# Fitting a minibinder to a helical face of an LTXXQ motif protein

This site poses a problem of mixed chemistry: aromatic and aliphatic side chains lie among serines, amides and acids, so a binder has to bury the greasy surface without stranding the polar groups beside it. The target was an LTXXQ motif family protein from Reinekea marinisedimentorum, and the binder had 76 residues.

Target sequence: MKNMKTKLAAAGLALVMSASAVSSFAGTDDASSLDYIYGELGLTAEQQLAANDAISDLKQNQTSWGSLISVKRHSDKASTAQMQTMTRAYLNAQEAGLMDKLDDVMTDGQAEQLVAFVEVNMPAPDYFAYLDADD

Starting binder: SSEEAKKIIKEAKEILKKKLLEELGAYSDVDEEFLEHAIERFLNVFSRVMEDKIEEHGITDPKDLVKAMEDHFFSP

A model of the two together, with the target as the first chain:
């Protein structure tokens, strides 16, 4: 973590673990990734339980929206554009919603870093790639 | 008041849920109950935005909040 190479993120993104440690269980084991960031932020067990609940709700919301998008599918170009606009508003509101829930139980700094970690390491599905597919 | 805002939001969510269910359900072979729950989750994510809209625009009628949220959803 000591050199200026691009693999070390600038301030404003959570650079919470080395790439090698994250790679050992990142991508497919969200519980292991969360344990790492919770340790880095110094969260109490109670804070971790609250964060687990908030993140689980976020992921369920993301799954539900993915299901809605798949049902709507590309049956109408105007409908697709409408879904893109709603999806953009939804993604903006999700970040604010997660931040709001986390602010109830931890410091603003901890919440900001956890939100950033979740967005980088547990991203929402690429709804726009799906919606932008040619008819 | 906070309690008045919560009532306005609750009523607006019910109106929006019915509108979205009708609009999205027209092209769906998914169970209506599942679709309704997905729409409820969608609207719940906007609860803070709804509070902000009420405060910003001095909203007292749920129908005005519905309009503000439709503009929010469908404006570029």

All structures and binding effects here were computed, and none was measured. Each step mutated the incumbent, meaning the best design up to that point, and was compared with it.

## Step 1: L24I and F46L

Binder L24, in helix 1, rested on target K72, while F46, in helix 2, lay against target A89, Y90 and A93. Carrying L24I and F46L, the binder was predicted to attach less firmly, so both were dropped. No reliable pose emerged. Leucine may have covered the small alanines less well than a ring, though L24I could also have been responsible.

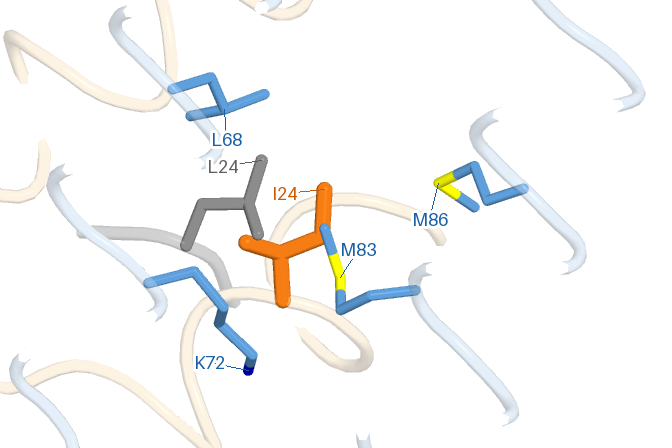
L24I near target L68, K72, M83 and M86, with the old side chain gray, the new one orange and target residues blue. Here and below, any dashes link polar atoms that lie close in one sampled model; the discussion ignores those that don't recur across predictions.

## Step 2: F74M

Binder F74, in the C-terminal loop, contacted target Q82 and M86. The F74M variant was likely to bind about as well as the incumbent, which stayed. Methionine is also large and hydrophobic, but its placement was too uncertain to show whether it did the same job.

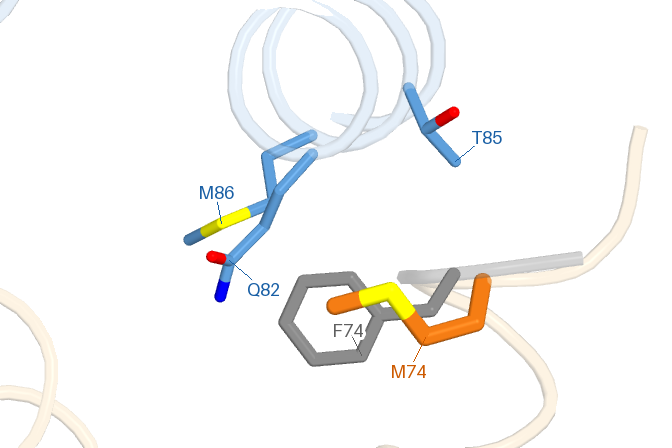
F74M beside target Q82, T85 and M86.

## Step 3: Y27S, R41L and V45T

Binder Y27 grazed target V71, K72 and S75. In helix 2, R41 formed a salt bridge with target D57 and hydrogen bonds to Q60 and N61, while V45 nestled among target N61, Y90, A93 and Q94. With Y27S, R41L and V45T, the predicted grip loosened, and the set was discarded. The pose was unresolved, but leucine cannot supply arginine's polar bonds, a plausible part of the loss.

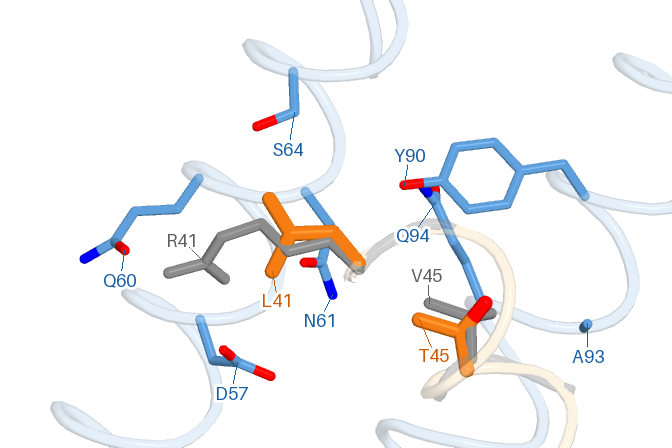
R41L and V45T laid onto the earlier pose, near target D57, Q60, N61 and Y90.

## Step 4: A38H

Binder A38, in helix 2, sat against target S64 and L68. When A38H was introduced, the computed verdict was a large improvement, making this the incumbent. H38 kept both neighbors and added a hydrogen bond to S64, although binder L35 eased off target L68. Imidazole probably suited this boundary by offering a polar nitrogen to the serine and a flat face to the leucine.

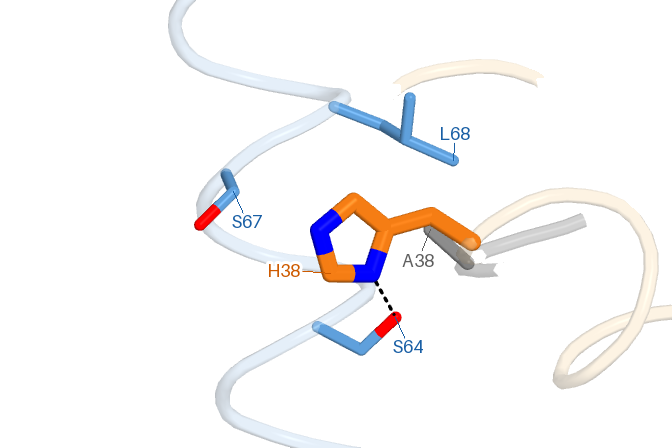
A38H beside target S64, S67 and L68.

## Step 5: F73Y

Binder F73, in helix 3, only brushed target T85 and M86. Carrying F73Y, the binder was expected to hold less firmly, and the mutation was rejected. Y73 settled against target A89, and binder Y27 gained packing on target V71, so the contacts did not explain the decline.

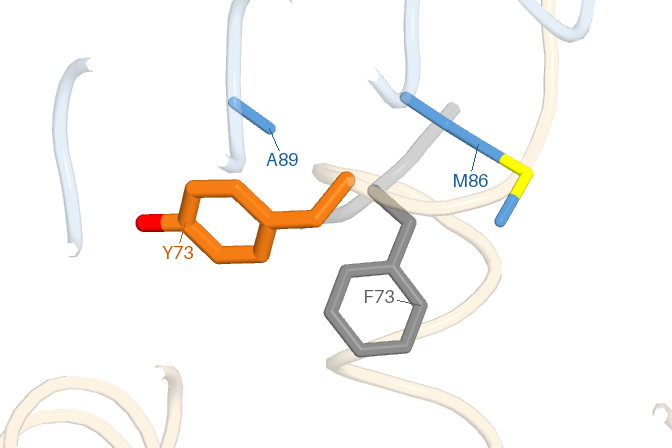
F73Y near target M86 and A89.

## Step 6: R41V, F42W and V45D

Binder F42 lay against target W65, M86 and Y90, between R41 with its polar bonds and V45 by target A93. The variant with R41V, F42W and V45D was predicted to bind far less avidly and was set aside. No dependable pose was found. Losing the salt bridge, crowding the aromatics or burying an acid could each have hurt.

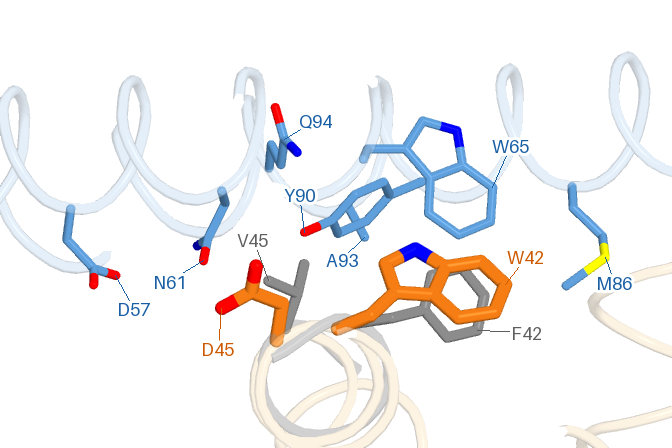
F42W and V45D laid onto the earlier pose, near target N61, W65, Y90 and A93.

## Step 7: H38Y and F74I

Binder H38 hydrogen-bonded to target S64, and F74 leaned on target Q82 and M86. H38Y and F74I together loosened the modelled grip greatly, leaving the incumbent in place. The complex could not be placed with confidence. Tyrosine's hydroxyl lies farther out than histidine's nitrogens and may have overshot S64, but F74I was not tested separately.

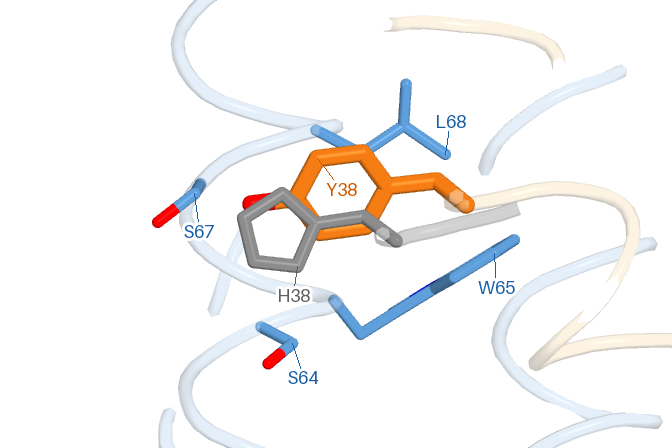
H38Y near target S64, W65, S67 and L68.

## Step 8: L20F, R41V and R48E

Binder L20, in helix 1, had no consistent target contact, whereas R41 and R48 paired with target D57 and D100, respectively. For L20F, R41V and R48E, the predicted verdict was severe impairment, and none was kept. The pose was uncertain, but both salt-bridging arginines were gone, and E48 may have repelled D100.

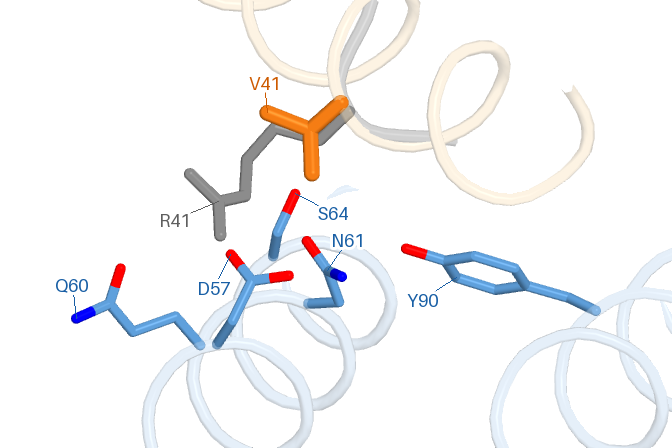
R41V laid onto the earlier pose, near target D57, Q60 and N61.

## Step 9: E23I, F42W and V45A

Binder E23 skimmed target K72, while F42 and V45 flanked target Y90. Carrying E23I, F42W and V45A, the binder was predicted to attach far less firmly, so the incumbent stood. No trustworthy geometry resulted. Tryptophan may have been too bulky, or alanine too small to fill valine's space.

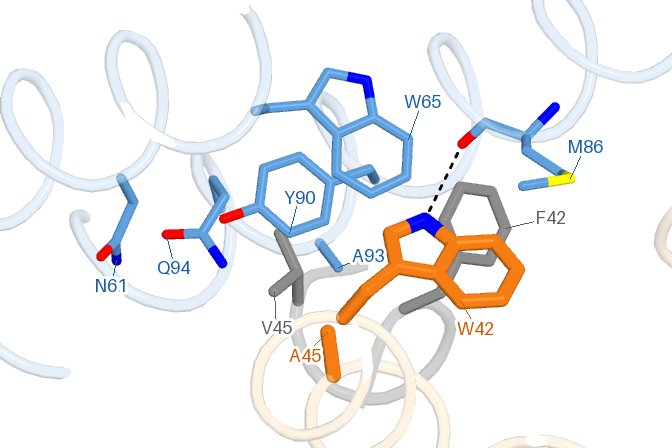
F42W and V45A near target W65, M86, Y90 and A93.

## Step 10: H38A and R41K

Binder H38 bonded to target S64, and R41 to target D57, Q60 and N61. The variant with H38A and R41K was likely to bind much less avidly and was dropped. It gave no convincing pose. Undoing step 4 could have accounted for this alone, so whether lysine could replace arginine's branched hydrogen-bonding group remained open.

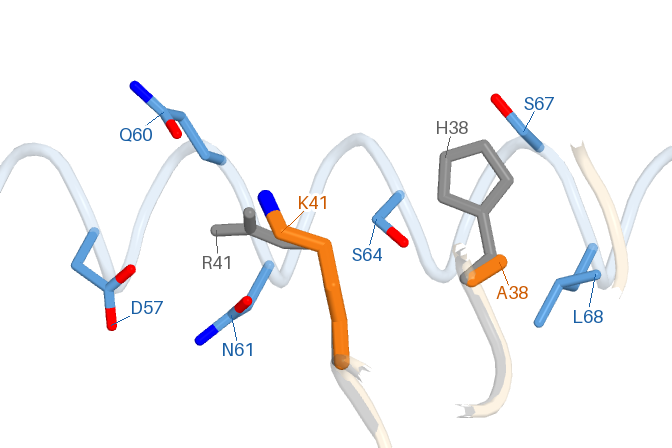
R41K and H38A laid onto the earlier pose, near target D57, N61, S64 and L68.

## Step 11: R48T, A68I and H72I

Binder R48 formed a salt bridge with target D100. In helix 3, binder A68 made no lasting contact and H72 grazed target A89. R48T, A68I and H72I tightened the predicted grip, and all were carried forward. T48 packed against target A96 and D100, and binder V49 reached target A93, while the isoleucines added no target contact. Closer packing may have offset the lost salt bridge, or the isoleucines may have steadied the binder's fold.

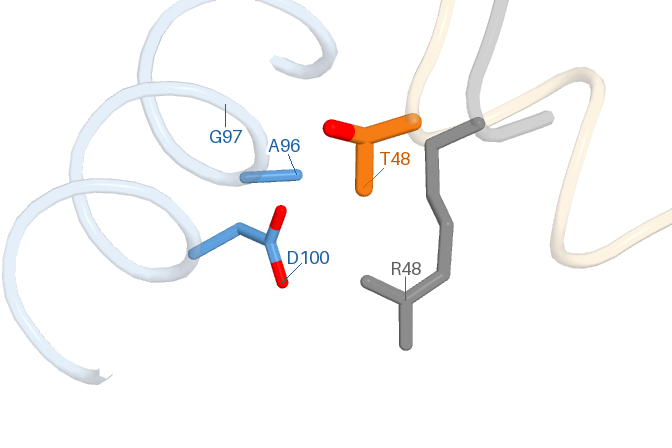
R48T beside target A96, G97 and D100.

## Step 12: V30L, L35W and F73K

Binder V30, in a loop, rested on target V71. Binder L35 lightly touched target L68 and V71, as F73 did target T85 and M86. With V30L, L35W and F73K, the computed verdict was marked impairment, and the set was rejected. L30 kept target V71, W35 spread over L68, V71 and K72, and K73 skimmed T85 and A89. Binder F74, however, lost target Q82 and M86, suggesting that added bulk or the new charge had unseated the tail.

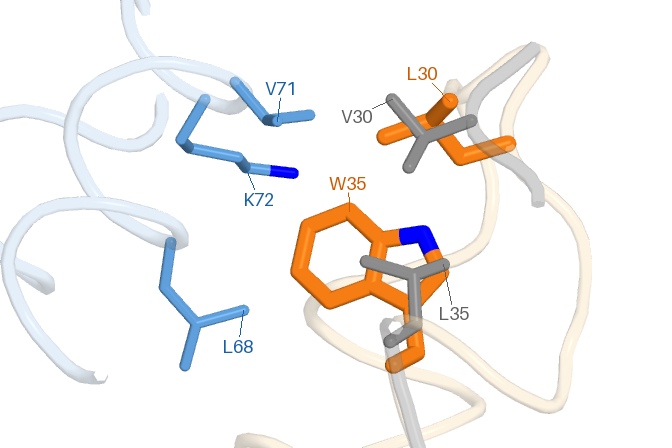
L35W and V30L near target L68, V71 and K72.

## Step 13: E23N, S28V and F42L

Binder E23 brushed target K72 and Q82, loop residue S28 brushed target V71, and F42 packed on target W65, M86 and Y90. Carrying E23N, S28V and F42L, the binder was expected to attach about as firmly, and the incumbent remained. N23 stayed peripheral, V28 had no stable contact, and binder F73 gained packing on target M86. L42 kept phenylalanine's partners, suggesting that this position did not need a ring.

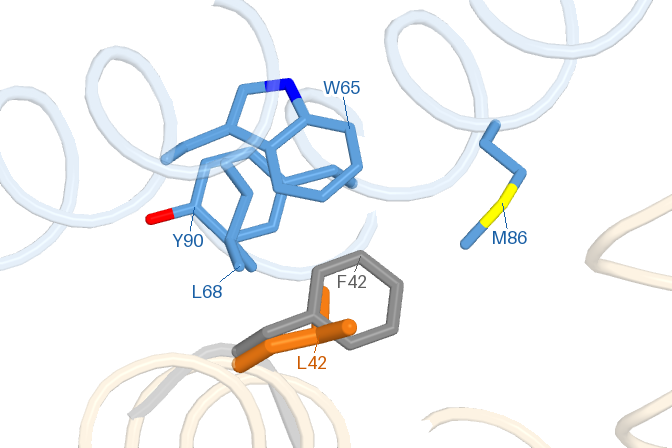
F42L among target W65, L68, M86 and Y90.

## Step 14: F42M and S75P

Binder F42 still occupied the patch at target W65, M86 and Y90, and binder S75, in the tail, just reached target T85. The variant with F42M and S75P was predicted to bind more avidly and became the incumbent. M42 kept target W65 and Y90 but traded M86 for L68. P75 packed on target Q82 and M86 in place of binder F74, adding a backbone hydrogen bond to Q82, while binder T48 slipped off target D100. Methionine's flexibility, proline's stiffening of the tail or both may have helped.

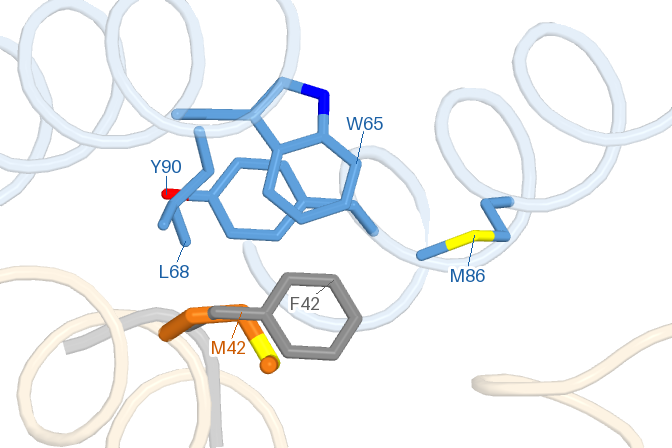
F42M among target W65, L68, M86 and Y90.

## Step 15: H38F, V45T and I72L

Binder H38 bonded to target S64, V45 sat among target N61, Y90, A93 and Q94, and I72 skimmed target M86 and A89. H38F, V45T and I72L loosened the computed grip drastically and were discarded. The binder adopted a different pose, with F38 against target W65, L68, K72, M83 and M86, L72 on A93 and A96, and T45 scarcely reaching Y90 and Q94. Phenylalanine cannot hydrogen-bond to S64 and may have favored greasier surroundings, though it did not change alone.

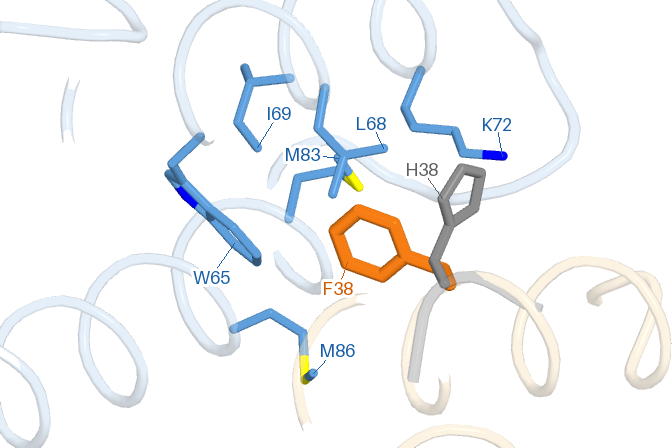
H38F with the old binder laid onto the new pose, near target W65, L68, K72, M83 and M86.

## Step 16: D52N, K53V and F73I

Binder D52 and K53, in helix 2, had no persistent target contact, and F73 grazed target K72 and M86. When D52N, K53V and F73I were introduced, the predicted verdict was improvement, and all were retained. N52 and V53 stayed clear of the target, and I73 only brushed target M86. Binder F74 regained M86, but binder L24 lost target K72, L35 lost target V71, and P75 lost its hydrogen bond. These contacts offered no clear explanation.

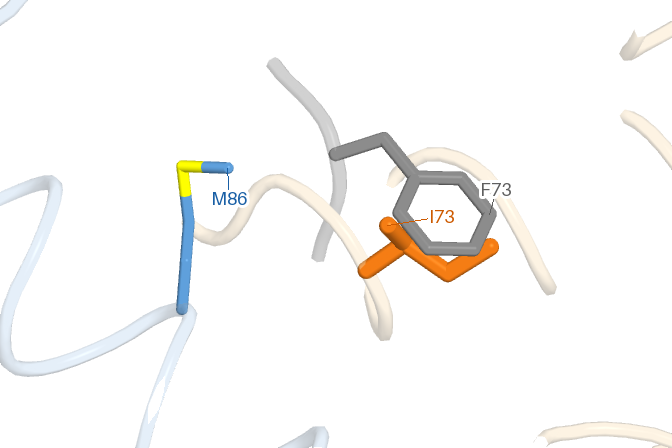
F73I near target M86.

## Step 17: R41Y, V45I and F46Y

Binder R41 still engaged target D57, Q60 and N61, while V45 and F46 shared target Y90 and A93. Carrying R41Y, V45I and F46Y, the binder was predicted to attach far less firmly, and the incumbent held. No credible pose emerged. Removing the charge or enlarging side chains on a snug surface could have been responsible.

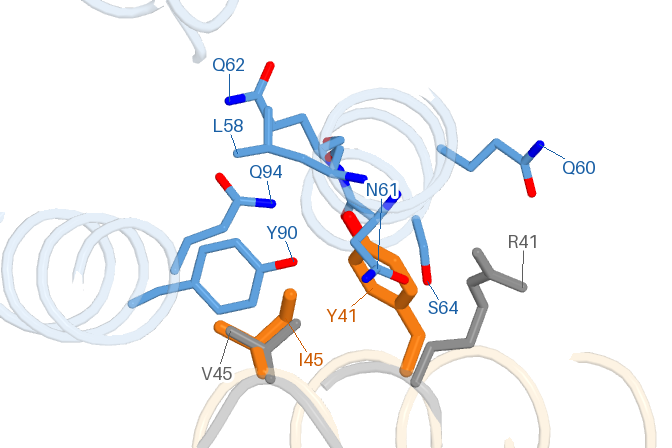
R41Y and V45I laid onto the earlier pose, near target Q60, N61, Y90 and Q94.

## What this target wants from a binder

The best design came from step 16 and carried A38H, F42M, R48T, D52N, K53V, A68I, H72I, F73I and S75P. It was predicted to bind far better than the start, with a confidently modelled interface.

Final binder: SSEEAKKIIKEAKEILKKKLLEELGAYSDVDEEFLEHHIERMLNVFSTVMENVIEEHGITDPKDLVKIMEDIIFPP

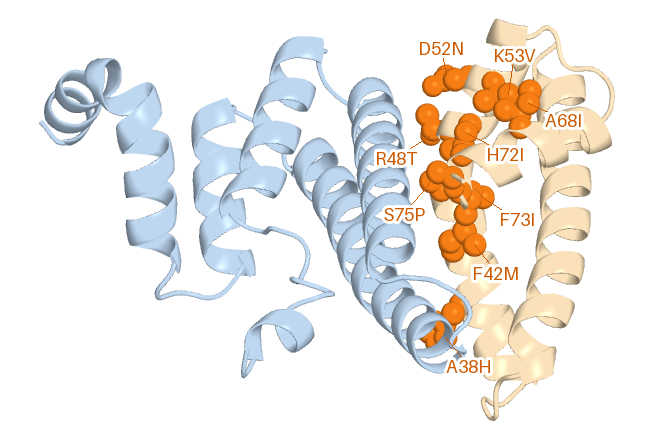
The final complex, with the target pale blue, the binder pale orange and side chains differing from the start as orange spheres.

Binder helix 2 carried most of the interface. The predictions favored histidine at 38, bonding to target S64 while packing on S67 and L68; this was the only gain traced to a single mutation. They also favored R41 facing target D57, Q60 and N61, a compact valine at 45 by target Y90 and A93, and F46 over target A89, Y90 and A93. Every variant replacing R41, V45 or F46 fared worse, although always with other mutations present.

Position 42 suited a medium-sized hydrophobe against target W65 and Y90, with methionine in the best design. Position 48 could do without its salt bridge, with threonine resting on target A96. At the edges, binder Y27 met target S75 and K77, V30 covered target V71, F34 lay on target S67, and F74 and P75 covered target M86.

The predictions argued against tyrosine at 73 and, less directly, against larger rings at 38, tryptophan at 35 or 42, and acids at 45 or 48. Binder E51 ended up close to target D100, a like-charge pairing whose cost was never tested.